# A nanobody against a Bacteroidota plasmid stabilization protein

The binder covered a target surface where helices met strands, with aromatic and aliphatic side chains bordered by charged ones. The target was a plasmid stabilization protein from Bacteroidota, possibly a single domain of it, and the binder was a nanobody (VHH). All structures were computed, and every binding outcome was a prediction drawn from those models, with nothing measured.

Target sequence: MNFETSRQFDKMIFKIKDQSVKIRLKKIILRIAEAKNLNEIPNLTPIVGHPNYYRIKFGDYRVGISLEEDTIWFLYFGKRDESTYKKFP

Starting nanobody: QVQLQESGGGLVQAGGSLRLSCTYSGQVKRFYDMGWFRQAPGKERETVATILWSGGSTQYADAVKGRFTISRDNAKDTVYLEMNSLKPEDTAVYYCASKFILSVSPEFDNWGQGTQVTVSS

Predicted starting complex, target first:
Amino acid sequence: MNFETSRQFDKMIFKIKDQSVKIRLKKIILRIAEAKNLNEIPNLTPIVGHPNYYRIKFGDYRVGISLEEDTIWFLYFGKRDESTYKKFP
Amino acid sequence: QVQLQESGGGLVQAGGSLRLSCTYSGQVKRFYDMGWFRQAPGKERETVATILWSGGSTQYADAVKGRFTISRDNAKDTVYLEMNSLKPEDTAVYYCASKFILSVSPEFDNWGQGTQVTVSS
Repeated sequence: MNFETSRQFDKMIFKIKDQSVKIRLKKIILRIAEAKNLNEIPNLTPIVGHPNYYRIKFGDYRVGISLEEDTIWFLYFGKRDESTYKKFP
Repeated sequence: QVQLQESGGGLVQAGGSLRLSCTYSGQVKRFYDMGWFRQAPGKERETVATILWSGGSTQYADAVKGRFTISRDNAKDTVYLEMNSLKPEDTAVYYCASKFILSVSPEFDNWGQGTQVTVSS
């Protein structure tokens, strides 16, 4: 399983200053990497109308990903209300 | 953590050039800042160059600016150190190192085994 990040995701995580958010996001990334399939990931839900796109919730934050062949793309990170201002999907 | 393996060290004459390579492997390897460090005998280990996980921002020690270039090729899972105009004082063991981008510590905490660079006069 390969992992990639979008430019948008890169910018979003570069701005993280809260250490507790960094720790929690690290755990989610590692859990995704260890999973044999996406069904093993808690709080992961598909996005209606967008095949192969998923959202993972933790606290006030959301991680957006897509699965493309053998590659998981990390596309979005932000608070639940910020998604209305970002292009995800 | 990612696994790091350095290569490309050796003996070179002053004024010469070398390219060091560090392959990185493991899960989530995409999420690590990378760096090159060096330690000469009897001296403390020092930063040579660092490069962000996105590949866009680099930093260099003053002693190597203009002579060394760090780069990374995520398609090949490799970070490079191009070393030009080598001097005898560049003689050291060179280490590749990584730091997870979401680490709470600012310090690089994961190290390769090192590769020897020897610059003869």

Residues are numbered sequentially along each chain, without an antibody numbering scheme.

In the starting model, the binder's CDR1 placed Phe31 against target Thr5, Phe9, Ile29 and Phe74. Its neighbors Gln27 and Val28 lay on target Ala33 and Leu30, and Arg30 formed a salt bridge with target Glu4. In CDR2, Leu52 and Trp53 covered target Thr5, Asp10, Ile13 and Phe14. CDR3 laid Phe100, Ile101, Leu102 and Val104 across target Ile13 and the helix from Gln19 to Lys26.

All mutations were in the binder. Each variant was built on and compared with the baseline, the best design up to that point.

## CDR3 and the aromatic contact in CDR1

The first variant combined I101R and V104Y in CDR3, and it underperformed in silico. Binder Ile101 had rested on target Ile13, whereas the arginine lay against Phe14. Tyrosine kept the valine's partners, target Gln19 and Ile23, and binder Val28 picked up target Phe3. Trading an aliphatic contact for a charged side chain may have been the cost, though neither mutation was tested alone.

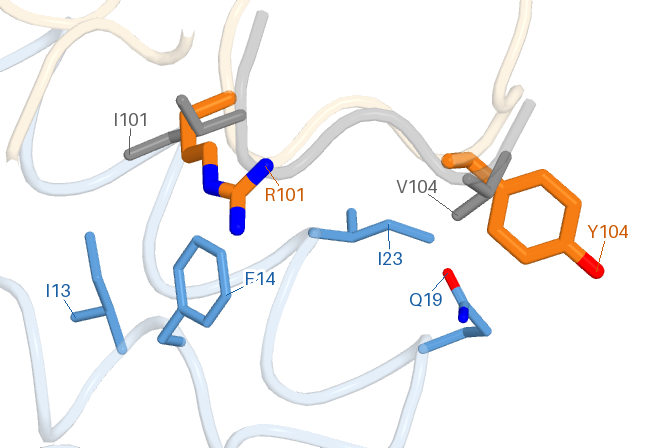
V104Y and I101R beside target Ile13, Phe14, Gln19 and Ile23, with old side chains gray, new ones orange and target residues blue. Dashes in these pictures mark polar contacts in a single prediction; some don't hold up in repeat predictions, and the text doesn't count them.

With F31G in CDR1 and F100M in CDR3, predicted binding was much weaker. The model could no longer place the binder with confidence. Glycine removed the ring that had sat among target Thr5, Phe9, Ile29 and Phe74, and methionine replaced the ring on target Lys26. Emptying the hydrophobic patch seemed the likelier cause, but both could have contributed.

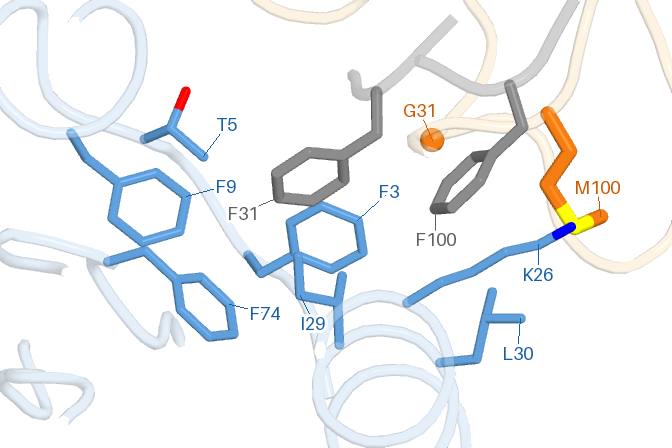
F31G and F100M with target Thr5, Phe9, Lys26, Ile29 and Phe74.

## The edges near target Asp10 and Phe3

S54K in CDR2 left predicted binding essentially unchanged. The serine had only grazed target Asp10, while lysine formed a salt bridge with it and hydrogen bonds to Thr5, including its backbone. Exposed polar groups must shed water to pair up, which may explain why these contacts brought no net gain. The baseline kept its serine.

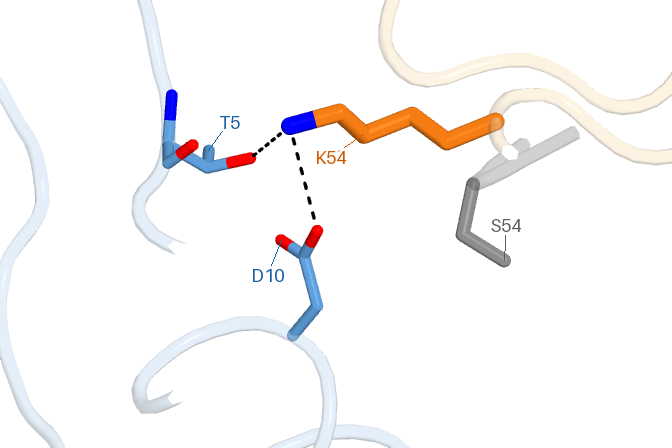
S54K beside target Thr5 and Asp10.

V28L in CDR1 was predicted to improve binding. Valine had touched target Leu30, and the longer leucine reached Phe3, Ile29 and Ala33 instead. It probably filled the nonpolar space between strand and helix more completely. This variant became the baseline.

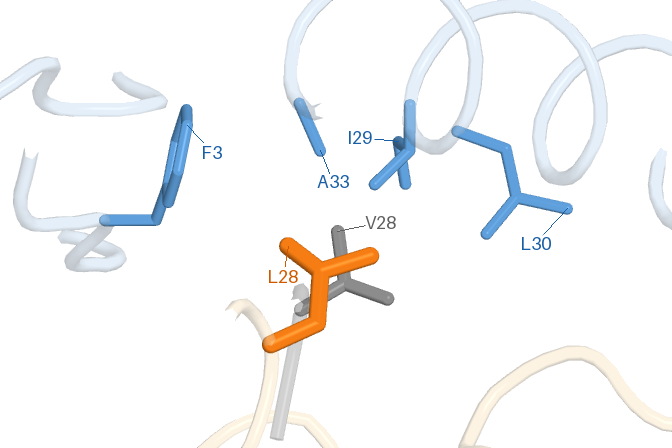
V28L among target Phe3, Ile29, Leu30 and Ala33.

## The hydrophobic center and its flanks

A variant carrying L28I and F31Y in CDR1 with I101L and L102V in CDR3 was expected to reduce affinity sharply. No reliable complex emerged. The original residues had packed on the target's Phe3 and Ile29 patch, on Ile13, and on Lys22, Leu25 and Lys26. Each swap was chemically conservative, but altered branching and an added hydroxyl may together have spoiled a close fit.

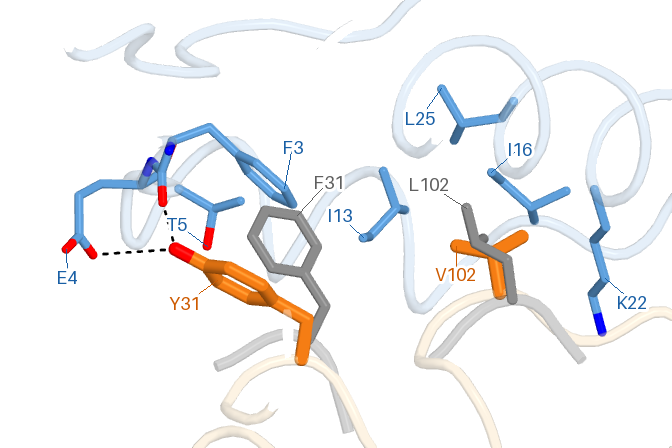
F31Y and L102V with target Phe3, Thr5, Ile13, Lys22 and Leu25.

R30P, F100M, S103T and V104F together also underperformed by a wide margin in silico, leaving the binder's position uncertain. Proline could not keep Arg30's salt bridge to target Glu4 and may have constrained CDR1. The other mutations altered residues lying on target Lys26, near Lys22, and on Gln19 and Ile23. No single culprit could be identified.

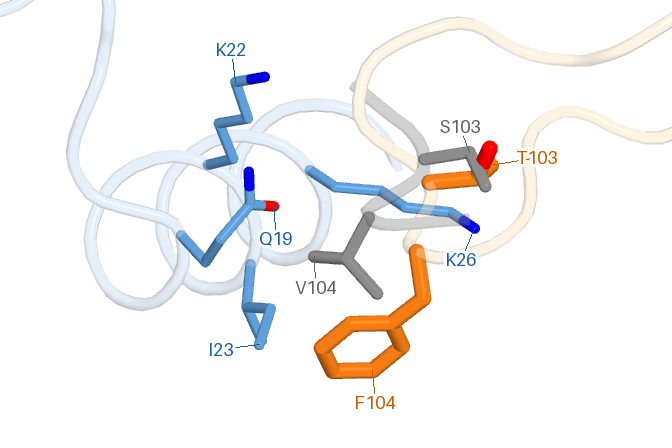
V104F and S103T along target Gln19, Lys22, Ile23 and Lys26.

Shortening two side chains with Q27G and V104A was predicted to impair binding severely. Binder Gln27 had packed on target Ala33 and hydrogen-bonded to its backbone, while glycine made no lasting contact. Ala104 lost target Ile23 and only brushed Gln19, and binder Phe31 lost target Phe3. Both ends of the interface were thinned at once, which plausibly accounted for the drop.

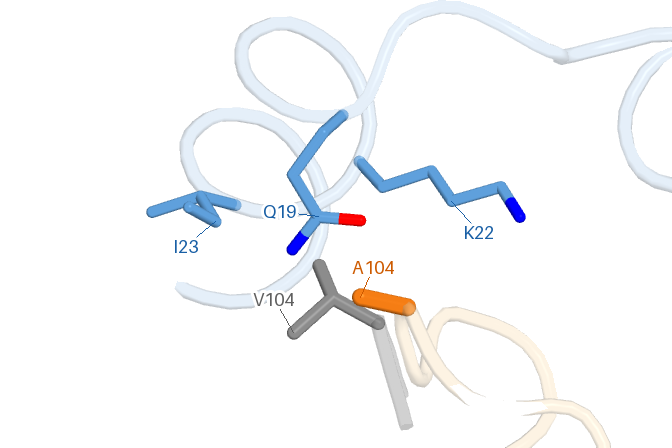
V104A beside target Gln19, Lys22 and Ile23.

The pair F31Y and S54N was expected to hurt considerably. Binder Phe31 had contacted target Phe3, Thr5, Ile29 and Phe74, but tyrosine retained only Thr5. Asn54 gave up the serine's slight touch on target Asp10, and binder Trp53 lost both its hydrogen bond to Asp10 and its packing on Ile13. The pattern suggested that the patch had no place for a hydroxyl, although S54N could have shared the blame.

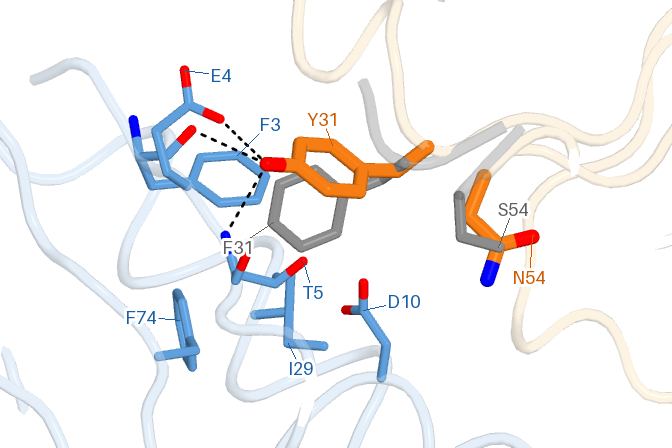
F31Y and S54N with target Phe3, Thr5, Asp10, Ile29 and Phe74.

## The acidic rim and the Ala33 end

A variant with R30N, W53K, S54K and K99R outperformed the baseline in silico. Asn30 replaced the salt bridge to target Glu4 with a hydrogen bond. Trp53 had hydrogen-bonded to target Asp10 and packed on Asp10, Ile13 and Phe14, whereas Lys53 formed a salt bridge to Asp10 and a hydrogen bond to Thr5. Lys54 now lay along target Asp10, Lys11 and Phe14, and position 99 had no stable contact before or after.

Binder Phe31, Leu102 and Val104 also gained target Glu4, Ile13 and Lys22, respectively. Removing the bulky tryptophan may have let the loops settle while lysine complemented the acidic Asp10. S54K alone had been neutral, so the gain apparently needed one or more of the other mutations. All four were carried forward.

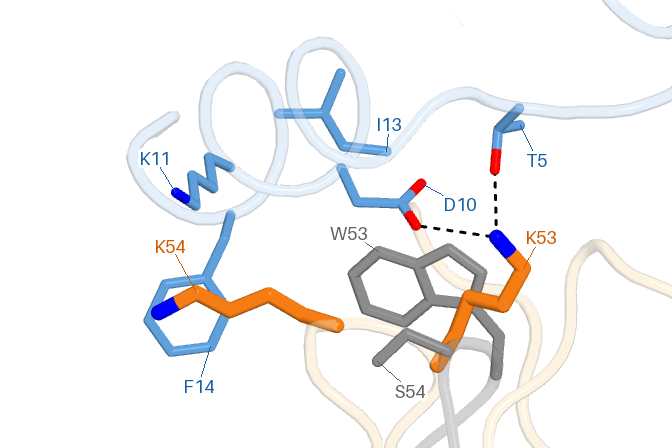
W53K and S54K with target Thr5, Asp10, Lys11, Ile13 and Phe14.

Predicted binding was weaker with L28F. The ring kept leucine's contacts with target Phe3, Ile29 and Ala33 and added Leu30, but neighboring binder Gln27 lost its packing and backbone hydrogen bond at Ala33. Together with V28L, this suggested a size optimum: leucine filled the space, while phenylalanine crowded its neighbor.

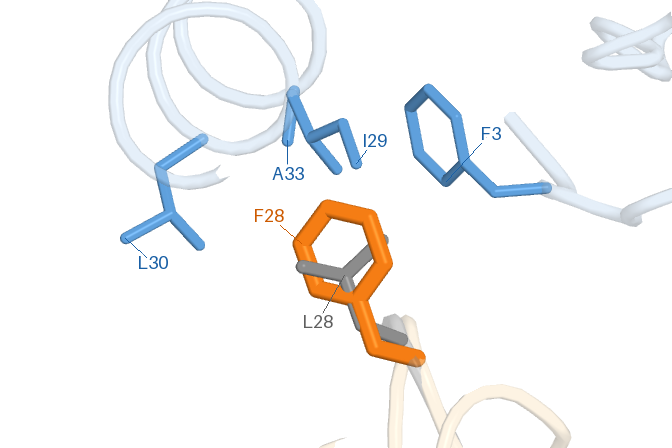
L28F among target Phe3, Ile29, Leu30 and Ala33.

Q27L with D33N, both in CDR1, was expected to enhance affinity. Leu27 kept the glutamine's packing on target Phe3 and Ala33 without the backbone hydrogen bond, and binder Leu28 gained target Leu30. A nonpolar side chain plausibly suited this corner better. Binder position 33 made no persistent target contact in either form, but removing its charge could have acted indirectly. Both mutations entered the baseline.

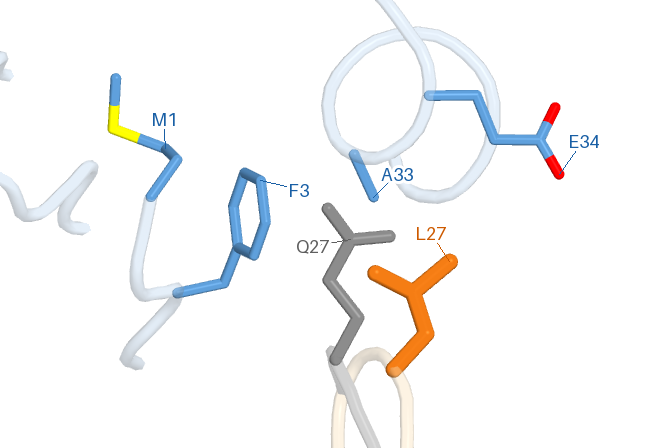
Q27L near target Met1, Phe3, Ala33 and Glu34.

## The helical face under CDR3 and the adjoining patch

L28W, K54R, L102R and S103P in combination were predicted to impair binding greatly, and the model settled on no dependable arrangement. Tryptophan was larger still than the phenylalanine tried at position 28. Arginine put a positive charge where Leu102 had packed on target Ile13, Lys22, Leu25 and Lys26. Either could have been disruptive, as could a proline in CDR3 or the replacement of Lys54 beside target Asp10.

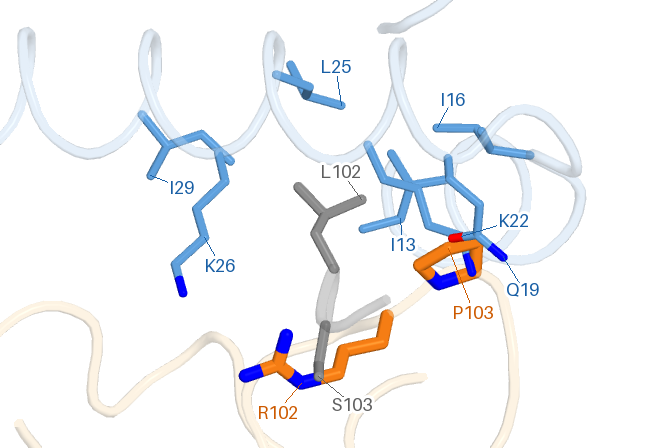
L102R and S103P, laid onto the baseline's pose, with target Ile13, Lys22, Leu25 and Lys26.

The variant with N30D, F31L, F100L and S103K fell far below the baseline in silico and could not be positioned reliably. Aspartate put a negative charge where Asn30 had hydrogen-bonded to target Glu4, and lysine put a positive one near target Lys22. The leucines replaced the rings on the Phe74 patch and on Lys26. Repulsion and lost packing were both plausible causes.

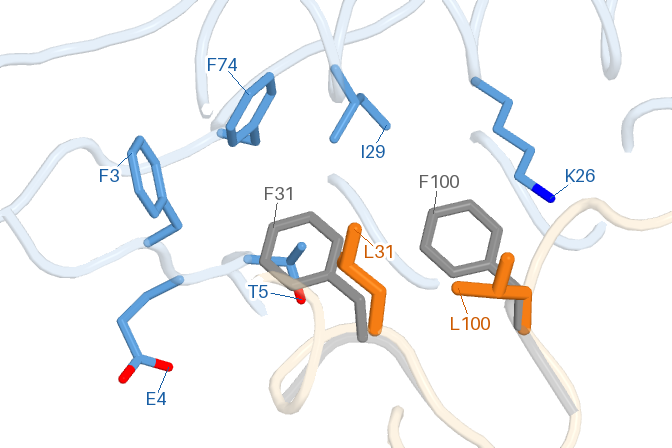
F31L and F100L, laid onto the baseline's pose, with target Phe3, Thr5, Lys26, Ile29 and Phe74.

L102V alone made no clear difference to predicted affinity. Valine held target Ile13, Lys22 and Leu25 but lost Lys26. Binder Phe100 gained target Ile29, while Leu28 lost Leu30 and Val104 lost Lys22. The site appeared to tolerate a smaller aliphatic residue, making L102V an unlikely sole cause of the earlier drop in the variant that included it. The baseline retained leucine.

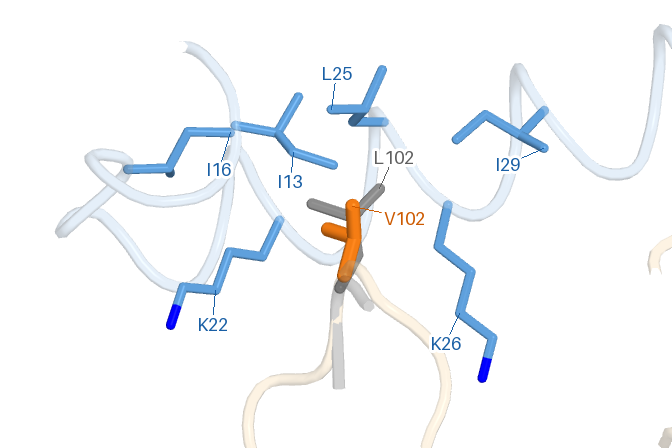
L102V with target Ile13, Lys22, Leu25, Lys26 and Ile29.

For F31M, K54S, L102Y and V104A together, predicted binding was far weaker. Met31 kept most of the ring's partners but lost target Glu4, Ser54 lost steady contact, and Ala104 retained only Gln19. Tyr102 left target Lys22 and Lys26, hydrogen-bonded to Thr5 and Asp10, and packed broadly from Phe9 to Ile29.

Elsewhere, binder Leu27 traded target Phe3 for Glu34, Lys53 gained a hydrogen bond to the Thr5 backbone, Leu28 lost Ala33 and Ile101 lost Ile13. The tyrosine's many contacts apparently did not offset the disturbed packing around it.

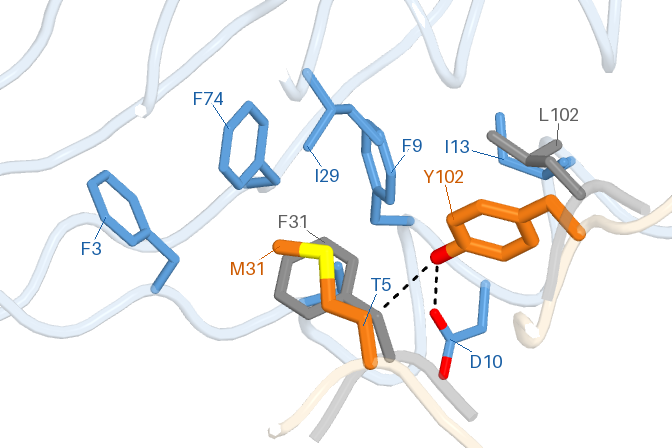
L102Y and F31M with target Phe3, Thr5, Phe9, Asp10, Ile13, Ile29 and Phe74.

Combining L27D with L102R was expected to hurt badly, and it yielded no trustworthy complex. Both mutations put charges in place of packed leucines, one on target Phe3 and Ala33, the other on Ile13, Lys22, Leu25 and Lys26. Nearby like charges, target Glu34 for the aspartate and the lysines for the arginine, may have added repulsion.

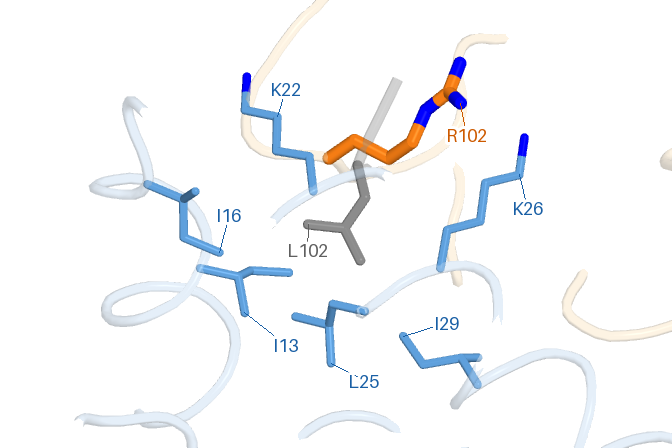
L102R, laid onto the baseline's pose, with target Ile13, Lys22, Leu25 and Lys26.

## The whole interface

The best design overall carried Q27L, V28L, R30N, D33N, W53K, S54K and K99R. Its predicted binding was much stronger than that of the starting nanobody, and its interface was modeled with confidence.

Final nanobody: QVQLQESGGGLVQAGGSLRLSCTYSGLLKNFYNMGWFRQAPGKERETVATILKKGGSTQYADAVKGRFTISRDNAKDTVYLEMNSLKPEDTAVYYCASRFILSVSPEFDNWGQGTQVTVSS

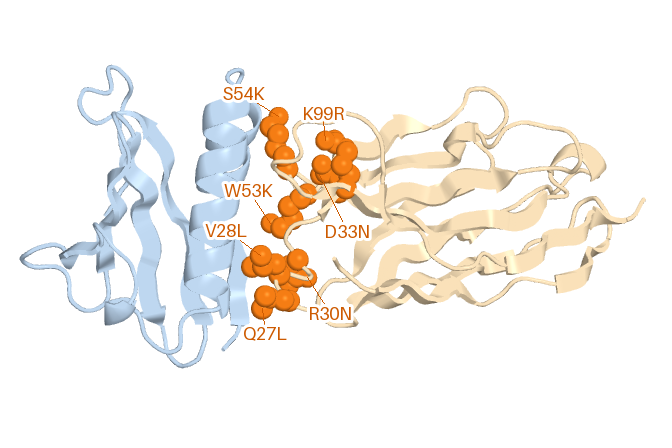
The final complex, with the target pale blue, the binder pale orange and side chains that differ from the start as orange spheres.

The predictions favored closely fitted hydrophobic residues in CDR1 on the target's Phe3, Ile29, Leu30, Ala33 and Phe74 surface. Leucine at binder position 28 had the most direct support, outperforming valine and phenylalanine in single mutations. Leucine also suited position 27. Every variant replacing Phe31 fared far worse, though always with other mutations present.

On the polar rim, the favored combination offered Asn30 to target Glu4, Lys53 to Thr5 and Asp10, and Lys54 along Lys11 and Phe14. Across the helical face, the models favored keeping Phe100 on target Lys26, Ile101 on Ile13, leucine or valine at 102 against Leu25, and Val104 on Gln19 and Ile23.

The predictions argued against aromatic bulk at position 28 and, less directly, against charges at 27, 101 or 102 and against trimming 27, 31 or 104 to glycine or alanine. Extra contacts alone did not ensure a predicted gain, particularly when neighboring residues lost theirs.